# Editing a nanobody against phosphoribosyl-AMP cyclohydrolase

The starting design is a 117-residue nanobody, modelled with its three binding loops (CDRs) and part of its framework against phosphoribosyl-AMP cyclohydrolase from Candidatus Vidania fulgoroideae. The target sequence may represent just one domain of the enzyme. All structures and outcomes here are computed predictions, and none has been measured.

Target: MILRKFFWKKKIIPCIIKNNGRVIMQAWINKYCFFKTIYYNIIHFWSRSRKKIWIKGSTSLNFQIVKSISIDCDNDTFLINVKQINNICCHFIKKSCFNEIYKKNN

Starting design: EVQLVESGGGLVQPGGSLRLSCAASGGAISSSNMGWFRQAPGKEREFVAAIIPRNGYTAYADSVKGRFTISADNSKNTAYLQMNSLKPEDTAVYYCAKKRSPDALDWGQGTLVTVSS

The predicted pose of the binder on its target:
Amino acid sequence: MILRKFFWKKKIIPCIIKNNGRVIMQAWINKYCFFKTIYYNIIHFWSRSRKKIWIKGSTSLNFQIVKSISIDCDNDTFLINVKQINNICCHFIKKSCFNEIYKKNN
Amino acid sequence: EVQLVESGGGLVQPGGSLRLSCAASGGAISSSNMGWFRQAPGKEREFVAAIIPRNGYTAYADSVKGRFTISADNSKNTAYLQMNSLKPEDTAVYYCAKKRSPDALDWGQGTLVTVSS
Repeated sequence: MILRKFFWKKKIIPCIIKNNGRVIMQAWINKYCFFKTIYYNIIHFWSRSRKKIWIKGSTSLNFQIVKSISIDCDNDTFLINVKQINNICCHFIKKSCFNEIYKKNN
Repeated sequence: EVQLVESGGGLVQPGGSLRLSCAASGGAISSSNMGWFRQAPGKEREFVAAIIPRNGYTAYADSVKGRFTISADNSKNTAYLQMNSLKPEDTAVYYCAKKRSPDALDWGQGTLVTVSS
């Protein structure tokens, strides 16, 4: 795994979170958060607005457990497969934090 | 179903320390995630700290990081919250909680911590 050379030129890297084959959210991760994520197998995000680590699921004690981490072909976006047992994403009863706003029909 | 009993609350001066205990019965403390929450008068209950006993992972709210330490002793079936450098803003009823299912927590009855001169 090439952890230190390519990924951290940008200081923070966007990550796409997938659970059970479904993209559920997008967030950001810095080098320190990545180390904690790998070490504990629990996702640690970087809050750009608060400039602090945040961990999803603390209020329900349902943390996002890492199953795999992938990088895109340009080495600038992580795809992270997780297990999360609680209700869906984002504090709402939804399958994903993403809503369809356009669909092309023929 | 796990029963949780908190103890160790009390009156303490600013800058002081307290150690809260959460004794579990009806199940092993190590069987699922545990945490501490608190509720000040007129405010919503907020997350304080959590532990995953299997791997020792701990997490803290920003307001308590560096001052509070969560731990668990499996032989005594008890979780702890060591609270150092206490501030008046830490005054609250402290609850321990243990994950029962994906959608539910088991709660203790709470212990009052008052930080005042």

Numbering runs sequentially along each chain, without an antibody numbering scheme. The binder's Phe37 and Leu105 rest on the target's Leu61, while its Ala50 and Ile52 meet the target's Phe63. The binder also forms hydrogen bonds, including from Asn33 to the backbone of target Leu61, and from Lys99 and the Pro102 backbone to target Asn62.

Each mutant is built on and compared with the best design so far, called the template. Edited residues always belong to the binder.

## Asn33 to Thr and Gly35 to Lys

In CDR1, Asn33 hydrogen-bonds to the backbone of target Leu61, and Gly35 grazes the same residue. The double mutant comes out behind in the prediction, with no reliable binding pose. Threonine may be too short to keep the bond, or lysine too large for the space, but the effects cannot be separated.

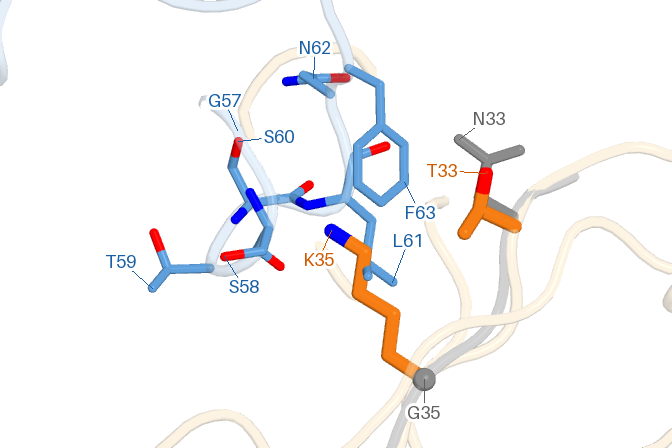
Asn33 to Thr and Gly35 to Lys are laid onto the template's pose near target Leu61, with old side chains gray, new ones orange and target residues blue. Throughout, dashed lines are the polar contacts of just the one model drawn; a bond that most other predictions lack is treated as absent in the text.

## Asp103 to Glu

Asp103 in CDR3 only brushes target Asn87. Lengthening it leaves the prediction about level. Glutamate brushes target Asn86 instead, and one peripheral acid seems to serve as well as the other.

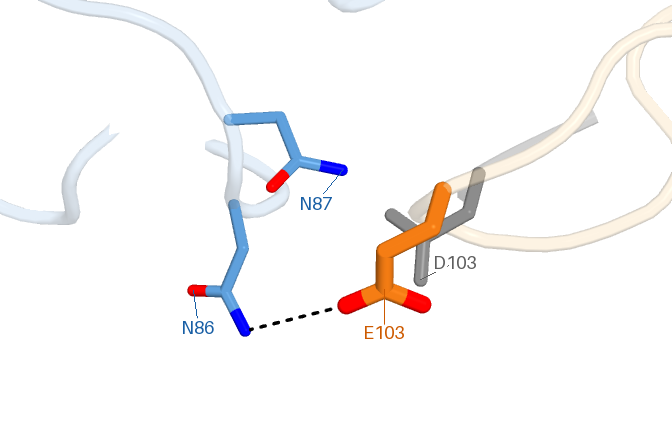
Asp103 to Glu is shown with target Asn86 and Asn87.

## Lys99 to Glu

Lys99 in CDR3 lies against target Asn62 and hydrogen-bonds to it. With the charge reversed, the mutant is predicted to bind worse, and its placement becomes uncertain. Glutamate is shorter and cannot donate a hydrogen bond as lysine does, which may explain the loss.

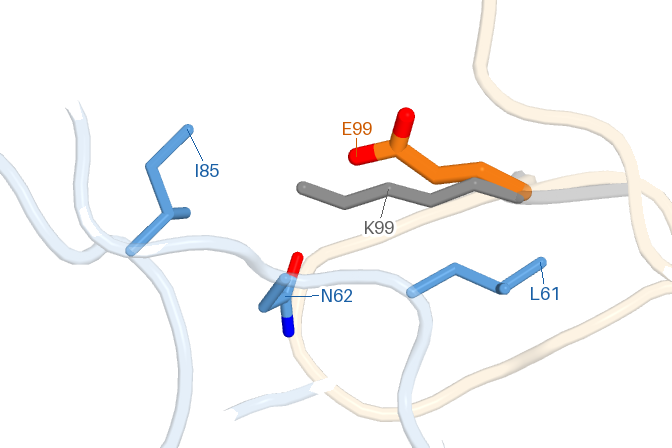
Lys99 to Glu is overlaid on the template's pose beside target Leu61, Asn62 and Ile85.

## Met34 to Trp and Tyr57 to Phe

Met34 in CDR1 has only glancing contact with target Leu61. Tyr57 in CDR2 lies against target Tyr40, Ile42 and His44, hydrogen-bonding to the last. This pair falls behind in the prediction and yields no dependable pose. Phenylalanine lacks tyrosine's hydroxyl, and tryptophan could strain the fold, so either edit might be responsible.

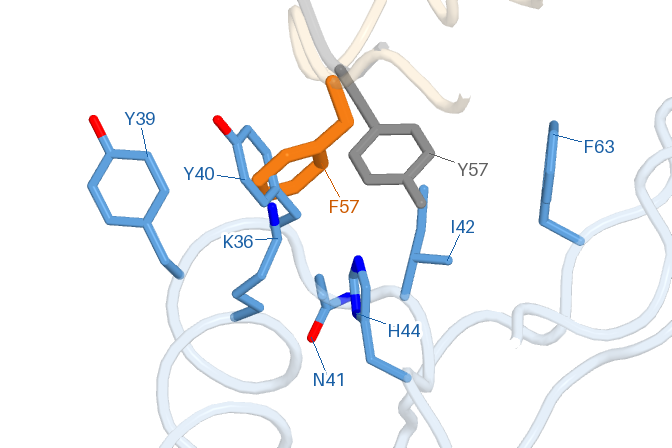
Tyr57 to Phe is overlaid on the template's pose near target Tyr40, Ile42 and His44.

## Leu105 to Arg

Leu105 in CDR3 makes a hydrophobic contact with target Leu61. The arginine mutant is predicted to bind worse. It has no convincing pose, plausibly because a long, charged side chain is a poor partner for leucine.

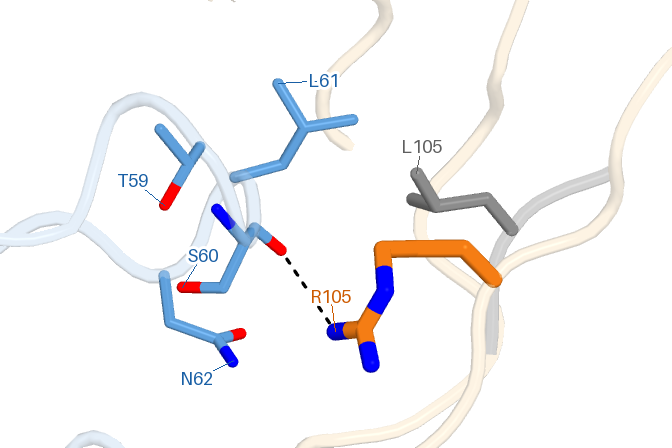
Leu105 to Arg is shown with target Thr59, Ser60, Leu61 and Asn62.

## Gly35 to Arg

This time Gly35, which skims target Leu61, changes alone. The prediction puts the mutant behind, without a trustworthy pose. Both mutants with a long, positive side chain here have lost ground, suggesting little room for bulk or charge.

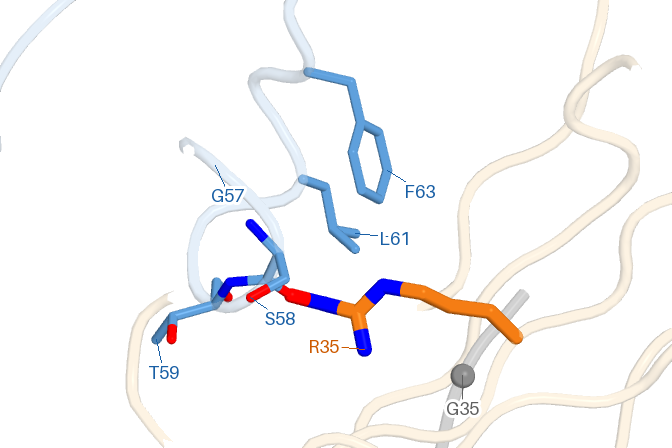
Gly35 to Arg is shown near target Thr59, Leu61 and Phe63.

## Met34 to Phe

Met34, with its faint contact to target Leu61, now becomes phenylalanine. The mutant comes out far ahead in the prediction and becomes the template.

Phe34 itself still hardly reaches Leu61, but the pose shifts. The binder's Phe37 gains contact with target Ser58, Phe47 with target Phe63, and Ile52 with target Ile65. Meanwhile, binder Tyr57 leaves target Tyr40 and His44. Position 34 usually points into a nanobody's core, so the ring may act indirectly, reseating the loops against the hydrophobic patch. The earlier tryptophan may have been too large, though its companion edit clouds the comparison.

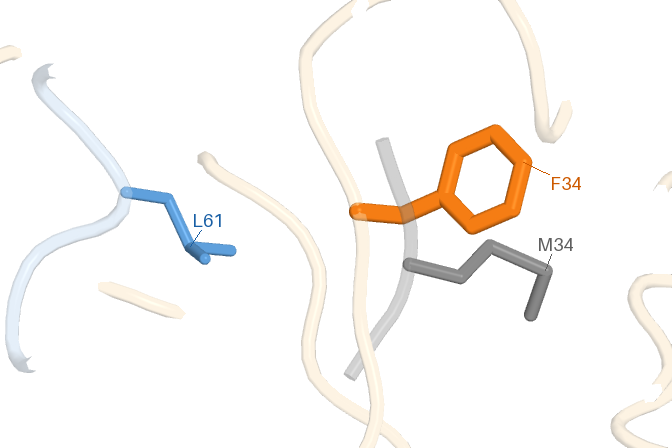
Met34 to Phe is shown with target Leu61.

## Pro102 to Ser

In the new template, Pro102 in CDR3 rests on target Asn86 and Ile88, and its backbone hydrogen-bonds to target Asn62. Serine makes no clear difference to predicted binding. The Ile88 contact goes, and binder Lys65 picks up target Tyr40. The Asn86 contact and the backbone bond survive, so the proline ring appears dispensable.

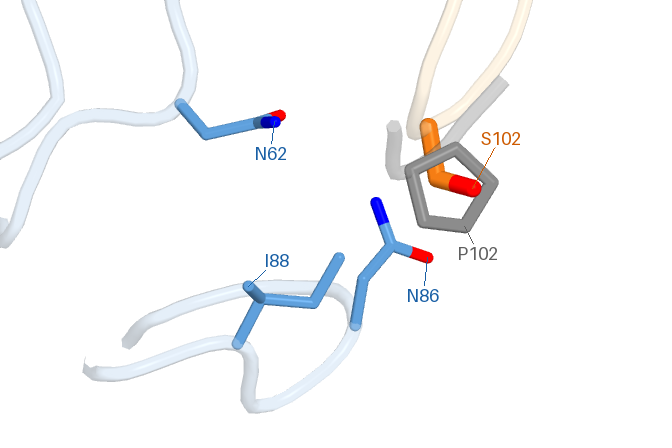
Pro102 to Ser is shown with target Asn62, Asn86 and Ile88.

## Ala50 to Arg

Ala50 in CDR2 sits against the ring of target Phe63. Predicted binding is far worse with arginine, and no credible pose emerges. A space suited to a methyl group probably cannot hold so large and charged a replacement.

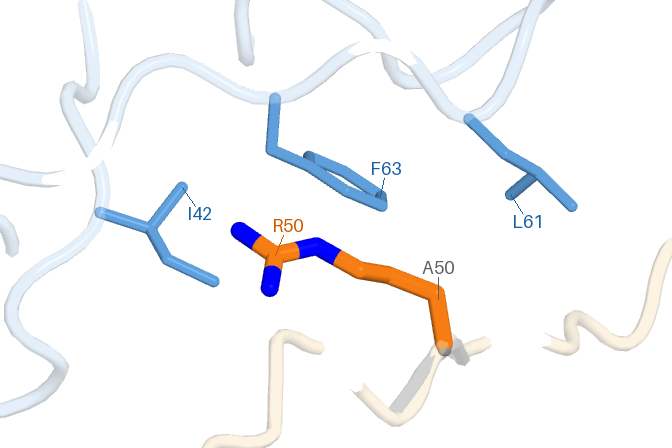
Ala50 to Arg is laid onto the template's pose among target Ile42, Leu61 and Phe63.

## Ser101 to Gly

Ser101 in CDR3 has no lasting contact with the target. The mutant finishes about even in the prediction. Glycine makes no steady contact either, and binder Lys99 slips off target Leu61 at no evident cost.

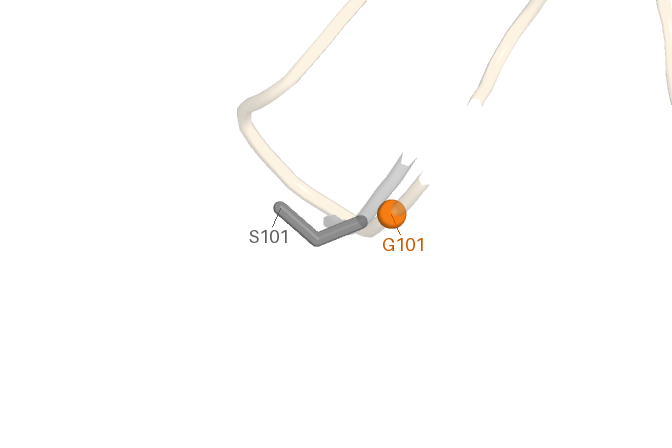
Ser101 to Gly is shown with no target residue close enough to draw.

## Arg54 to Tyr

Arg54 in CDR2 just reaches target Ile85. The tyrosine mutant comes out behind in the prediction. Yet its ring lies against target Ile65, Lys83 and Ile85, while binder Lys99 trades its contact with target Leu61 for a hydrogen bond to the backbone of target Ser60. These contacts do not explain the setback.

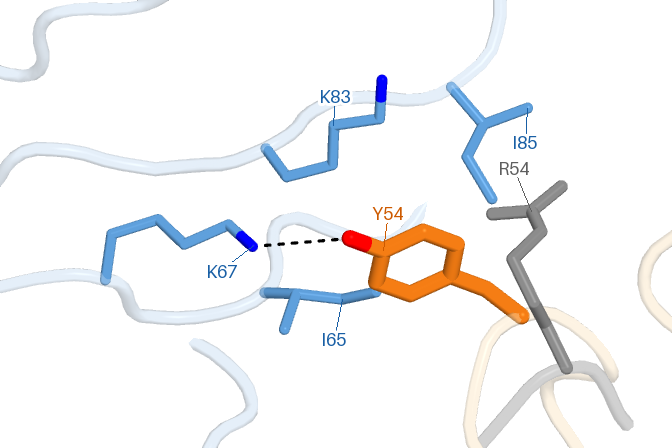
Arg54 to Tyr is shown with target Ile65, Lys67, Lys83 and Ile85.

## Asn55 to Tyr

Asn55 in CDR2, initially bonded to the backbone of target Tyr40, only grazes target Ile65 in the current template. This mutant is predicted to bind better and is carried forward.

Tyr55 settles onto Ile65, which binder Ile52 no longer contacts. An aromatic ring probably covers this nonpolar side chain better than a small amide can. The gain comes despite binder Lys65 approaching the like-charged target Lys36. Binder Lys99 again switches from target Leu61 to Ser60, but it also did so in the preceding mutant, so that switch is unlikely to be the whole explanation.

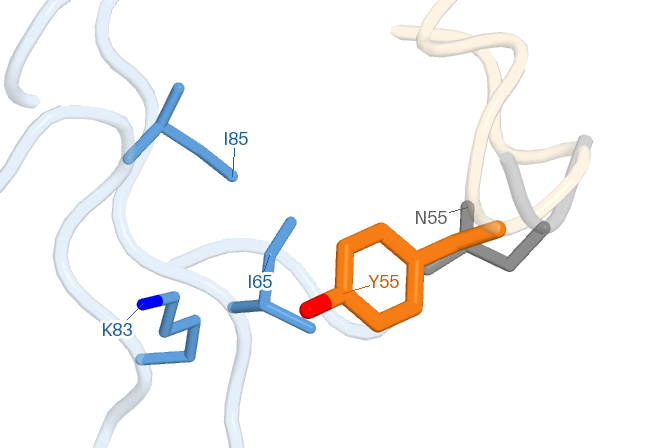
Asn55 to Tyr is shown with target Ile65, Lys83 and Ile85.

## Ile52 to Leu and Thr58 to Tyr

In CDR2, Ile52 nestles against target Ile42 and Phe63, while Thr58 skirts target Tyr40 and Ile42. Together the edits come out ahead in the prediction, and both enter the template.

Leu52 keeps the old contacts and adds target Ile65, whereas Tyr58 stays marginal. Binder Tyr55 also reaches target Ile85, and binder Pro102 loses target Ile88. Fuller coverage of the hydrophobic patch is a plausible reason, but neither edit is tested alone.

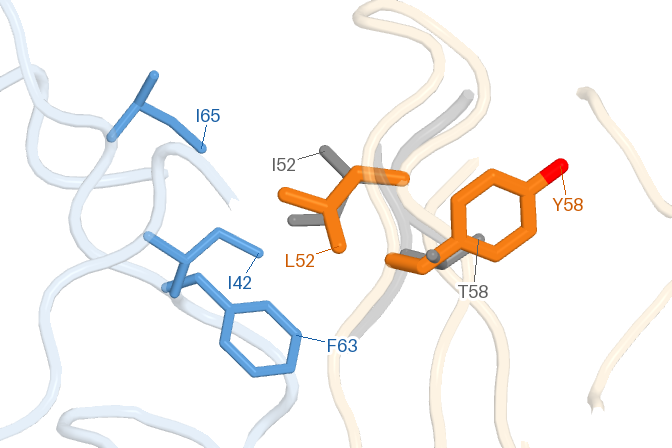
Ile52 to Leu and Thr58 to Tyr are shown with target Ile42, Phe63 and Ile65.

## Leu105 to Ala

Leu105 still rests on target Leu61. Trimmed to alanine, it gives a mutant predicted to bind worse. Ala105 has no steady target contact, and new contacts from binder Phe47 to target Ile55 and binder Lys99 to target Leu61 do not compensate. Taken with the arginine result, this suggests that the position needs both reach and nonpolar character.

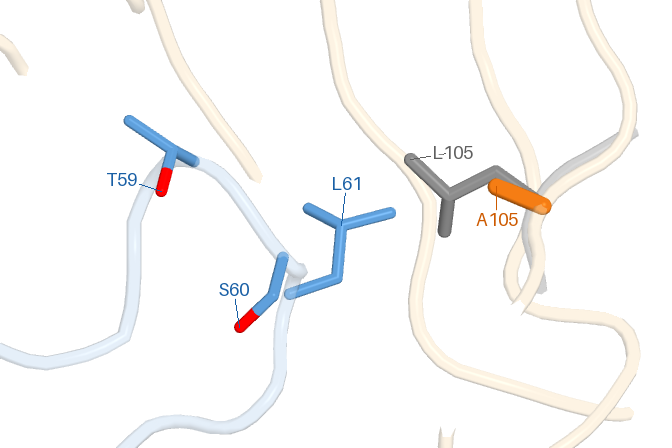
Leu105 to Ala is shown with target Thr59, Ser60 and Leu61.

## Tyr57 to Thr

Tyr57 now lies across target Asn41, Ile42 and Ile65. With threonine, the prediction is essentially unchanged, and the template stays. Thr57 keeps the Ile42 contact and hydrogen-bonds to the backbone of target Tyr40, while binder Asn33 gains packing against target Leu61. These gains may offset the lost ring.

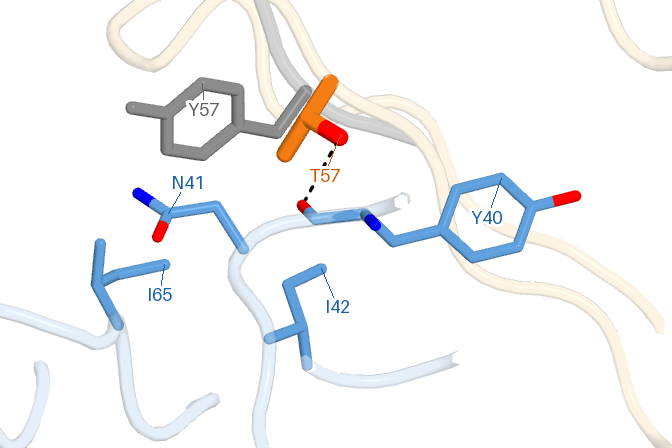
Tyr57 to Thr is shown with target Tyr40, Asn41, Ile42 and Ile65.

## Tyr58 to Phe

Tyr58 makes only slight contact with target Tyr40 and Ile42. Removing its hydroxyl gives a near tie in the prediction, so tyrosine is retained. Phe58 is just as peripheral, suggesting that the hydroxyl contributes little.

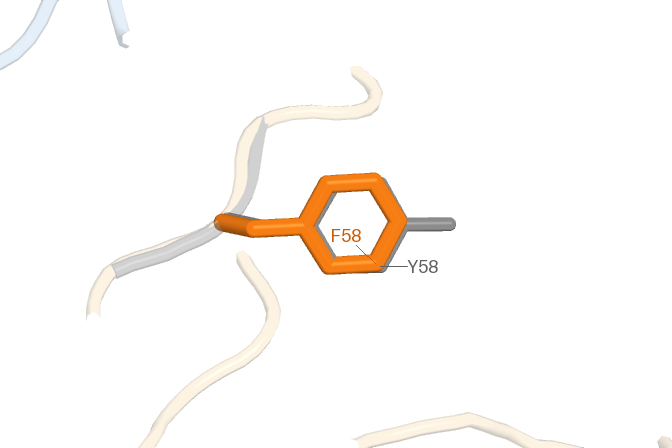
Tyr58 to Phe is shown with no target residue close enough to draw.

## The resulting design

The best design carries Met34 to Phe, Ile52 to Leu, Asn55 to Tyr and Thr58 to Tyr. It is predicted to bind far better than the start, and its interface is modelled with confidence.

Final design: EVQLVESGGGLVQPGGSLRLSCAASGGAISSSNFGWFRQAPGKEREFVAAILPRYGYYAYADSVKGRFTISADNSKNTAYLQMNSLKPEDTAVYYCAKKRSPDALDWGQGTLVTVSS

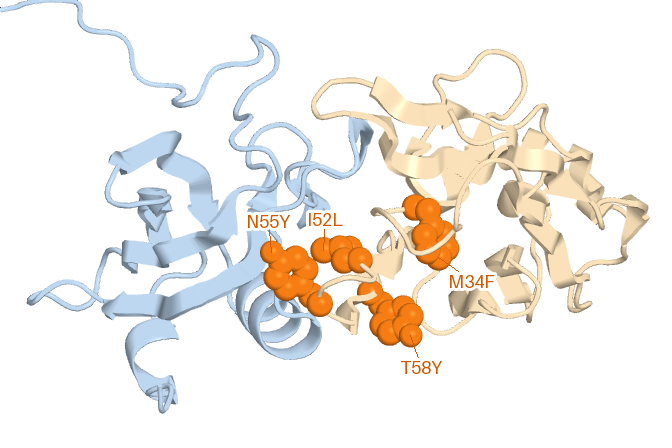
The whole final complex is shown with the target pale blue, the binder pale orange and the side chains that differ from the start as orange spheres.

## What the target asks of a binder

The predictions favor close, nonpolar coverage of the target's Ile42, Leu61, Phe63 and Ile65. On the binder, this means leucine at 105 beside Leu61, a small residue at 50 against Phe63, a branched hydrophobic residue at 52, and tyrosine at 55 over Ile65 and Ile85. Framework Phe37 and Phe47 complete the surface, and phenylalanine at 34 seems to help indirectly.

Polar contacts border this patch. Binder Asn33 and Lys99 bond to the backbone of target Leu61 and Ser60, and the Pro102 backbone bonds to target Asn62. Binder Asp62, never edited, forms a salt bridge with target Lys36 and a hydrogen bond with target Tyr32.

Binder positions 57, 58, 101, 102 and 103 tolerate the single edits tried. The predictions disfavor arginine at 35, 50 or 105, alanine at 105 and glutamate at 99. They also disfavor tyrosine at 54, where additional contact does not bring better predicted binding.